A nanobody against a mycobacterial SCP domain

The nanobody covered a mostly helical surface on an SCP domain-containing protein from Mycobacteriaceae. Two helices supplied a patch of small and hydrophobic side chains, with polar and charged residues around it and a loop along one side.

Target sequence: MTRKIFGSPPTCVAAAMLCVATLAVGSPAQASGDEGDAVLDLINATRAANGCGPLALNPQLTAAAARHALDVLHNGAEGHVGTDGSSISQRVRDAGYATNGSVGEVVFWGTGAARNPAAAVQWWMNSPGHRAIITDCGFTEAGFSAVSNGRKMSAAGDFGKR

Starting nanobody: QVQLVESGGGLVQAGDSLTLSCAASGRTFSIALMGWFRQHPGKEREFVASIFWLRGRTYYADSVKGRFTISRDDVKNMVYLQMNSLKPEDTAVYYCAAYAFVPRGGVTILANYWGQGTQVTVSS

Modelled complex:
């Protein structure tokens, strides 16, 4: 089965019918769910290898992670403070994730060969602080985003428990 | 240790197809995923495609989507890259990579391994 190659622009014909801009499937360059899904898959495999249960995908945590990953990619954010001054907890709350427990965050960016989800997880597991978050078996939910601009990939993951 | 051996590279013309193979051997290890990277002259290595070992989920760089297909054979510990509609811009050394779970001091981490590379040259 041949994969579709095209990301055709929407086509709109005027007026007399609803011109539905037919969005071409399969061309979002920064399909955050797709690359974030690869990161989450590998995080859950890594957690299983370390005796933890899997994290359930949470859309609010994913939105918080995407906000920060894009901030790193486009605005030069480093670490866990957004360029708007936002903290992990503020981004998680802004995304609508309600929790009485702790949250955790992992952040990565890379160029060249490091622009891939596996490089992010490998780097996090070699960083004691990031490793402690990933292997905290008390977390039950997470969301990840991994976005690229052709030179740099940034990835973020937000973890929660409820 | 994991050893990775690529094969199938060569000289082809634009529009041709080519299949690269990578054999994984050696002491192991739960392989988490395998993939392909490439290095254009004077550039850093870049990601091409990967396949997760357990469930077979695949990921592709935008520049190869729709033209390249990654697949695997679990029994032989092989990964393949089918490259269709090759362009001169695909000329590079192609490297196989594997990420495997490795014990380290009471935790399990990911370690990555590289093959030695195979040249693909696409003439116009």
């Amino acid at each position: 089965m041949t994969r579709k190659i095209f990301g055709s622009p929407p086509t709109c014909v005027a007026a007399a019918m609803l011109c539905v801009a037919t969005l071409a499937v399969g061309s979002p360059a920064q399909a955050s769910g797709d690359e974030g899904d690869a990161v989450l898959d590998l995080i859950n495999a890594t957690r299983a290898a370390n005796g933890c249960g899997p994290l359930a995908l949470n859309p609010q945590l994913t939105a918080a992670a995407a906000r920060h990953a894009l901030d790193v990619l486009h605005n030069g954010a480093e670490g866990h403070v957004g360029t708007d001054g936002s903290s992990i907890s503020q981004r998680v709350r802004d995304a609508g994730y309600a929790t009485n427990g702790s949250v955790g965050e992992v952040v990565f960016w890379g160029t060249g060969a490091a622009r891939n989800p596996a490089a992010a997880v490998q780097w996090w597991m070699n960083s004691p602080g990031h490793r402690a978050i990933i292997t905290d078996c008390g977390f039950t939910e997470a969301g990840f985003s991994a976005v690229s601009n052709g030179r740099k990939m940034s990835a973020a993951g937000d973890f929660g428990k409820r | 240790q994991v050893q990775l051996v690529e094969s199938g590279g060569g000289l082809v013309q634009a529009g041709d197809s080519l299949t690269l193979s990578c054999a994984a051997s050696g002491r192991t290890f739960s392989i988490a995923l395998m993939g392909w990277f490439r290095q254009h002259p004077g550039k850093e290595r870049e990601f091409v495609a990967s396949i997760f070992w357990l469930r077979g989920r695949t990921y592709y760089a935008d520049s190869v989507k729709g033209r390249f297909t990654i697949s695997r054979d679990d029994v032989k510990n092989m990964v393949y890259l089918q490259m269709n509609s090759l362009k001169p811009e695909d000329t590079a050394v192609y490297y196989c990579a594997a990420y495997a779970f490795v014990p380290r001091g009471g935790v399990t981490i990911l370690a990555n391994y590289w093959g030695q590379g195979t040249q693909v040259t696409v003439s116009s």

Residues are numbered sequentially along each chain, not by an antibody scheme. All the structures and binding effects described here were computed, so however reasonable they look, they remain unmeasured predictions.

At the start, the nanobody's CDR3 lay across the target's L42, A45 to N50, and A118 to R131. CDR1 touched the target's L42 and A118, CDR2 faced its D37, A38 and D41, and the framework met its loop from G112 to N116. Each new design was made from, and compared with, the working design, meaning the best one so far.

The first design combined L33->V in CDR1 with I109->V in CDR3. L33 had rested against the target's L42 and A118, and I109 against its M125. Predicted binding was improved, and this became the working design. V33 kept the L42 contact, V109 stayed on M125, and the backbone of the nanobody's L110 gained a hydrogen bond to the target's Q122. Smaller hydrophobic side chains may have let the loops settle better, but neither mutation could be credited separately.

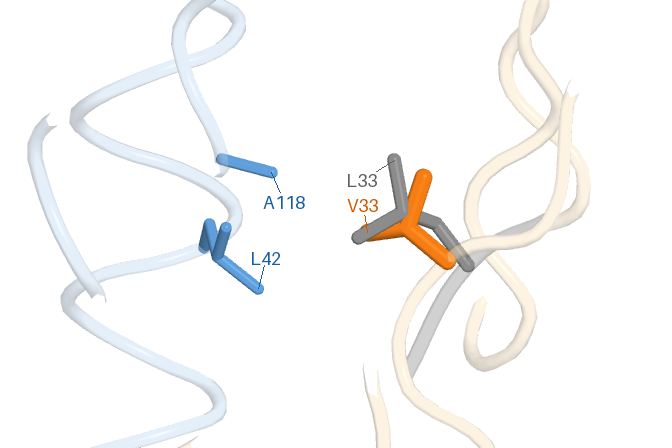
L33->V beside the target's L42 and A118, with the old side chain in gray, the new one in orange and target residues in blue. These views use one predicted model apiece and draw its polar contacts as dashes; the text counts only contacts that most of the models share.

Next came A111->T in CDR3, where the alanine only grazed the target's Q122. Computed binding went down sharply. Threonine made no more of that contact, and the nanobody shifted. Its L110 lost both the target's L42 and the hydrogen bond to Q122, while its R104 came near the like-charged target residue R131. A larger, branched side chain here probably disturbed the shape of the loop.

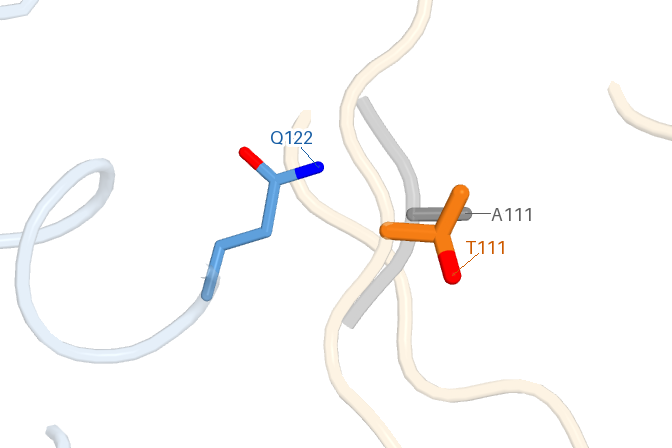
A111->T next to the target's Q122.

Another design paired R57->K in CDR2 with L110->T in CDR3. R57 formed a salt bridge with the target's D37, and L110 nestled among its L42, V121 and Q122. Predicted binding was greatly reduced, and the nanobody could not be placed reliably on the target. Lysine preserved the charge, whereas threonine removed much of a hydrophobic side chain, making L110->T the likelier cause, although the pair did not separate the two.

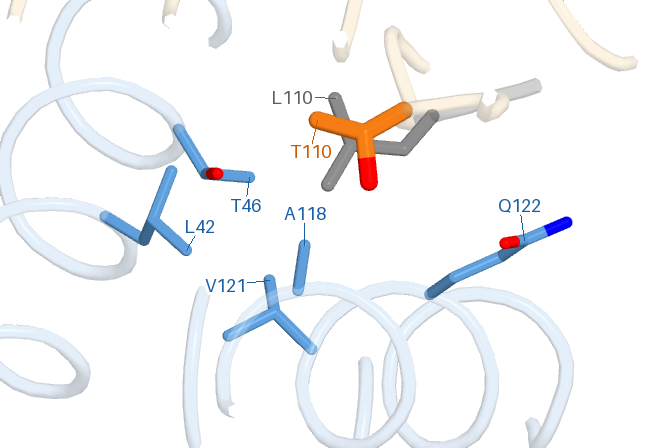
L110->T among the target's L42, T46, A118, V121 and Q122.

F101->L replaced a CDR3 ring that lay over the target's A45, T46 and A49. The result was a large drop in computed binding. Leucine reached the same residues, but the nanobody sat differently, and its L110 traded the target's L42 for A118. The broad ring may have covered these short helical side chains in a way that kept the rest of CDR3 in position.

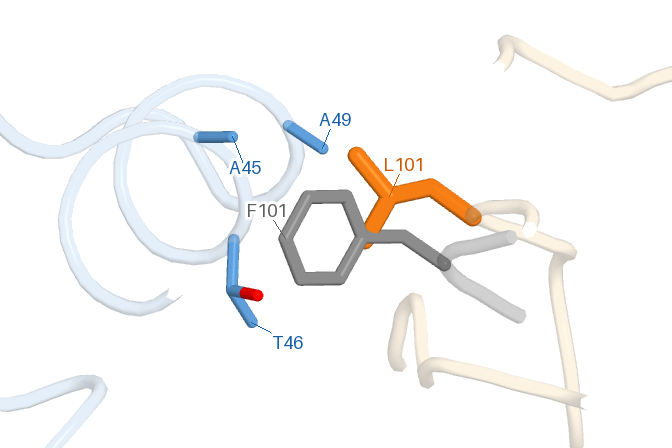
F101->L by the target's A45, T46 and A49, with the old nanobody superimposed on the new pose.

F101->L was then combined with T108->V. Besides the ring's contacts, this involved a CDR3 threonine that touched the target's A49, hydrogen-bonded to that residue's backbone, and used its own backbone to bond to the target's N50. Computed binding went down. L101 no longer reached A49, and V108, lacking a hydroxyl, lost the bond to A49 while keeping the other contacts. The nanobody moved again, with its L110 leaving L42 and losing its bond to Q122. The drop was smaller than with F101->L alone, so T108->V may have offset some of it, though the contacts did not show how.

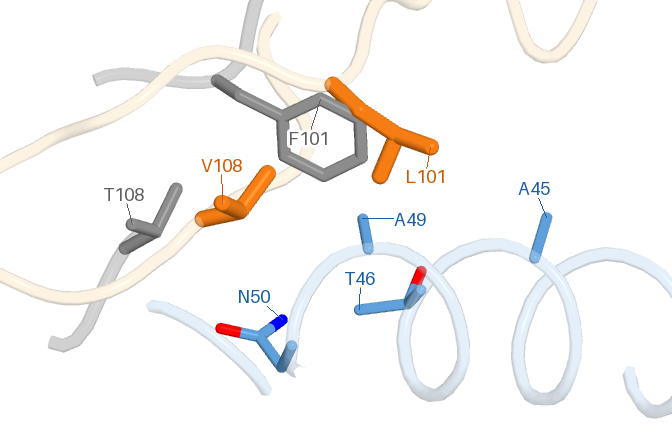
T108->V and F101->L along the target's A45, T46, A49 and N50.

The mutation V109->E put an acid in place of the valine resting on the target's M125. Predicted binding was strongly reduced. Glutamate formed a salt bridge with the target's R131 but gave up M125, and hydrogen bonds from the nanobody's R104 to the target's N126 and from its L110 to Q122 disappeared. A surface salt bridge competes with water, and this one apparently could not repay the lost hydrophobic contact.

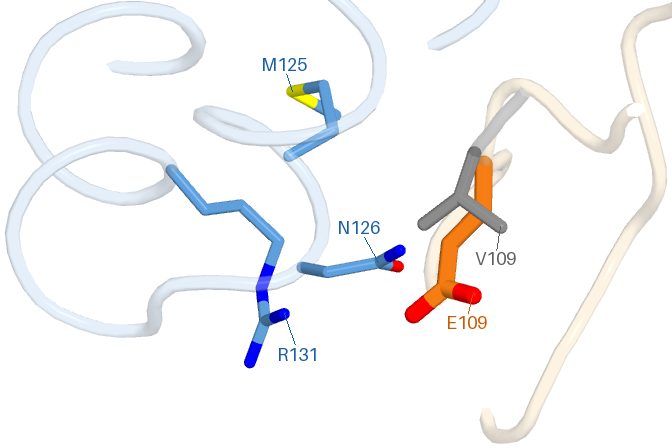
V109->E near the target's M125, N126 and R131.

L110->Q changed only the leucine seated among the target's L42, V121 and Q122. Computed binding went down steeply, and no dependable bound arrangement emerged. Glutamine is close to leucine in size, but its amide is costly to bury without hydrogen-bond partners. Together with the earlier threonine design, this suggested that the site needed a hydrophobic anchor.

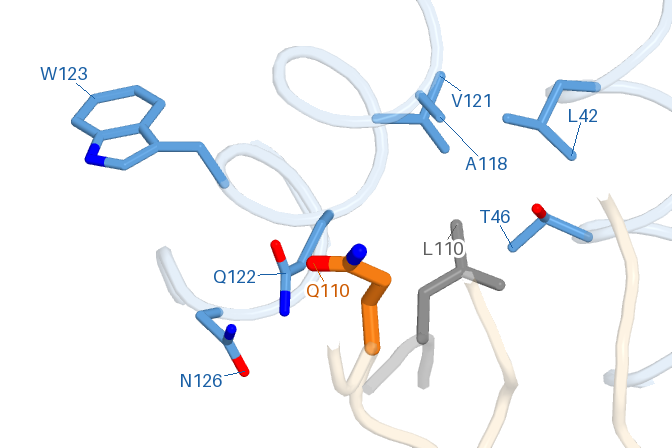
L110->Q superimposed on the earlier design's pose, near target residues including L42, V121 and Q122.

In CDR2, R57->H replaced the arginine paired with the target's D37. Predicted binding was improved, and the histidine was carried into the working design. H57 lay against the target's D41 and hydrogen-bonded to it, while the nanobody's Y59 moved from the target's A38 to N116 and P117. The salt bridge was evidently dispensable. A shorter, less flexible side chain may have served this acidic edge while letting Y59 find a better seat.

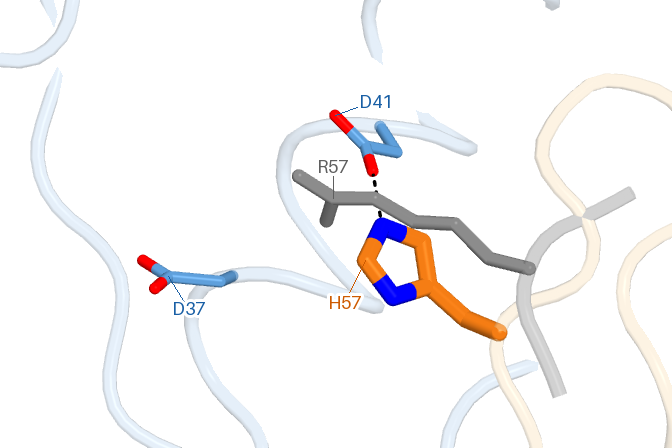
R57->H beside the target's D37 and D41.

F101->Y added a hydroxyl to the ring covering the target's A45, T46 and A49. Here computed binding went down. Tyrosine hydrogen-bonded to both the side chain and backbone of T46 but lost A45, and the nanobody's L110 lost L42 and its bond to Q122. Satisfying the hydroxyl may have pulled the ring out of place. As with leucine, a change at position 101 unsettled the anchor at 110.

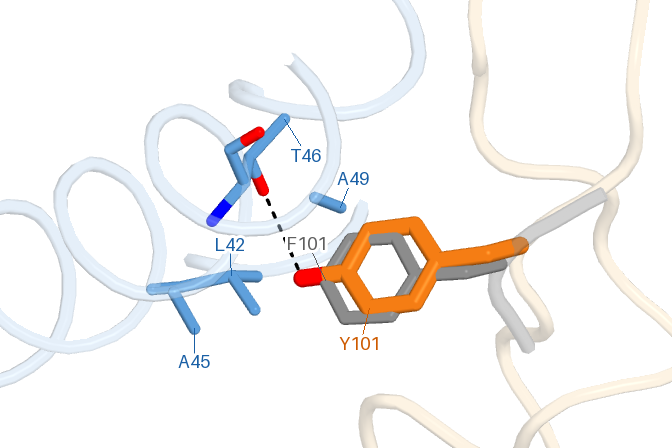
F101->Y with the target's L42, A45, T46 and A49.

A111->T was tried again, now alongside the inherited H57, with the alanine still only brushing the target's Q122. Predicted binding was much reduced. Threonine added no useful contact, and the losses were scattered: the nanobody's V33 left the target's A118, a contact it had by then regained, its F47 left N116, and its Y59 left E35. The same result in both backgrounds pointed to an indirect role for the small alanine, perhaps in shaping CDR3.

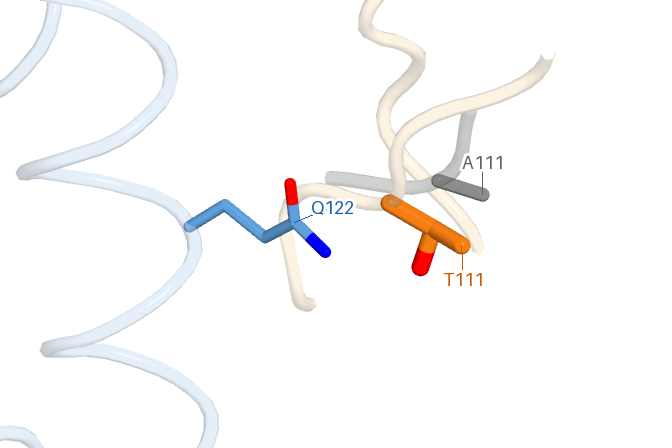
A111->T and the target's Q122.

The following design carried Y99->I and V107->D, both in CDR3. Y99 leaned on the target's A118 and Q122, and V107 on its R131. Computed binding went down a long way, leaving no trustworthy model of the complex. An aspartate near arginine might seem attractive, but any benefit was not enough. Losing the aromatic ring, replacing a hydrophobic contact with a charge, or both could have been responsible.

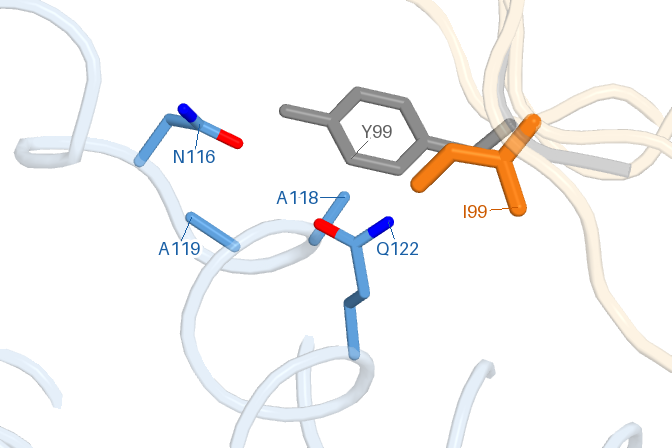
Y99->I superimposed on the earlier design's pose, near the target's N116, A118, A119 and Q122.

R55->N altered a CDR2 arginine that made only slight contact with the target's D41. Predicted binding was reduced. Asparagine hydrogen-bonded to D41, and the nanobody's F52 and Y59 gained contacts with the target's D41 and D37, respectively. However, its V33 lost the target's A118, and its framework residues F37 and R45 let go of A113. The gains at the acidic edge seemed to cost contacts elsewhere, and the positive charge may also have been useful.

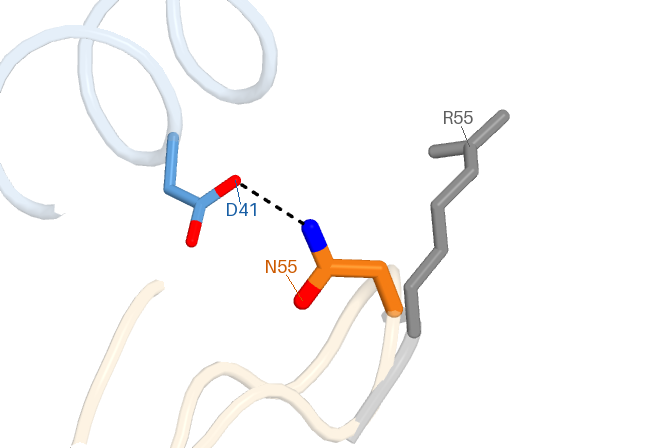
R55->N by the target's D41, with the old nanobody superimposed on the new pose.

Y99->L came together with R104->S. The tyrosine lay against the target's A118 and Q122, while the arginine lightly touched its N126. There was a large fall in computed binding. L99 still met A118 and Q122, but S104 made no lasting contact. The nanobody changed position, its V33 exchanging the target's L42 and A118 for V25, and its F47 meeting the target's G26 and S27. Both designs that removed the ring at 99 fared poorly, but each included a second mutation, so the ring's importance remained an inference.

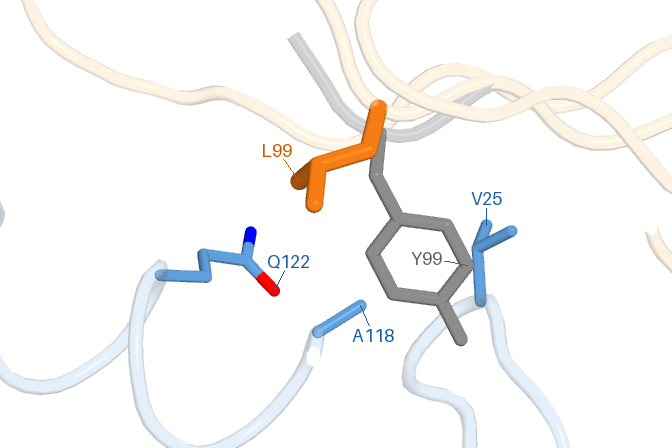
Y99->L with the target's V25, A118 and Q122, and the old nanobody superimposed on the new pose.

V109->W placed a large ring system where valine touched the target's M125. Predicted binding was reduced by a wide margin. Tryptophan reached both M125 and R131 of the target, yet the nanobody's V33, F47 and Y59 lost the target's A118, N116 and E35, respectively. Its bulk probably levered other parts of the interface apart. Taken with the glutamate result, this suggested a need for a side chain both compact and hydrophobic.

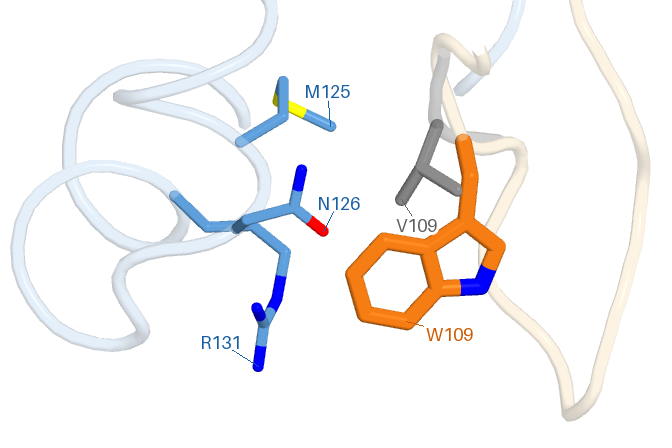
V109->W near the target's M125, N126 and R131.

N112->I replaced a CDR3 asparagine that hydrogen-bonded to the target's Q122. Computed binding went up, and the mutation joined the working design. Isoleucine lay against Q122 instead, and the nanobody's H57 gained a hydrogen bond to the target's E35, although the L110 backbone bond to Q122 was lost. Glutamine has a nonpolar stem, and covering it may have been worth more than the hydrogen bonds given up.

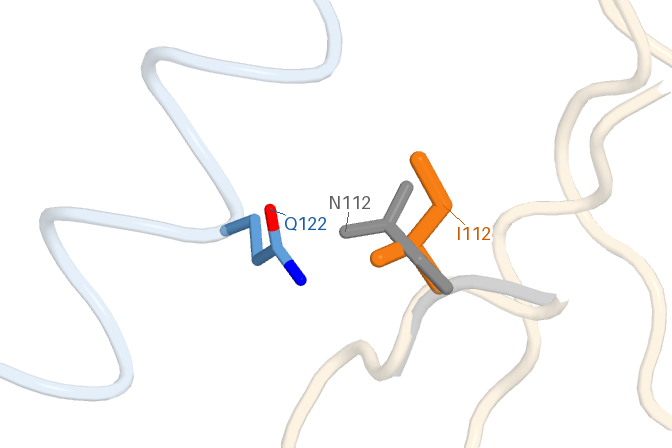
N112->I against the target's Q122.

This was the best design overall. It carried L33->V, R57->H, I109->V and N112->I, had a confidently modelled interface, and its predicted binding was greatly improved over the start.

Final nanobody: QVQLVESGGGLVQAGDSLTLSCAASGRTFSIAVMGWFRQHPGKEREFVASIFWLRGHTYYADSVKGRFTISRDDVKNMVYLQMNSLKPEDTAVYYCAAYAFVPRGGVTVLAIYWGQGTQVTVSS

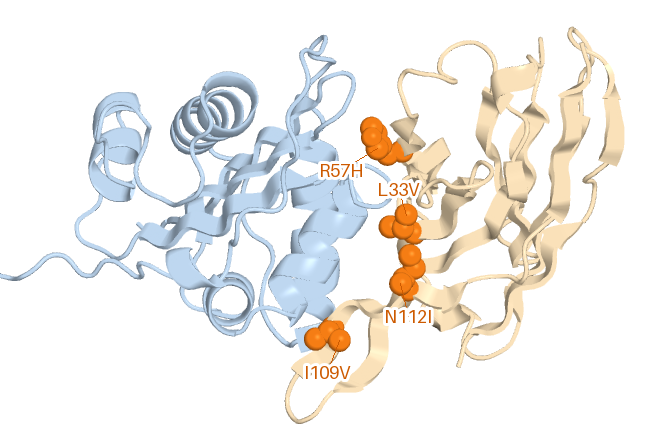
The final complex, with the target in pale blue, the nanobody in pale orange and side chains that differ from the start as orange spheres.

The predictions favored a binder built around a hydrophobic CDR3: leucine at 110 among the target's L42, V121 and Q122, phenylalanine at 101 over its A45, T46 and A49, compact valine at 109 on its M125, and isoleucine at 112 on its Q122. Alanine was preferred at nanobody position 111 and, less certainly, tyrosine at 99 and valine at 33. The target's acidic edge around E35 and D41 suited histidine at 57 and arginine at 55, which formed a salt bridge with D41 in the final model, while the framework held the target's loop around A113. The predictions argued against polar side chains at 110, charge or bulk at 109, threonine at 111, and new hydrogen bonds or salt bridges gained at the expense of the hydrophobic fit.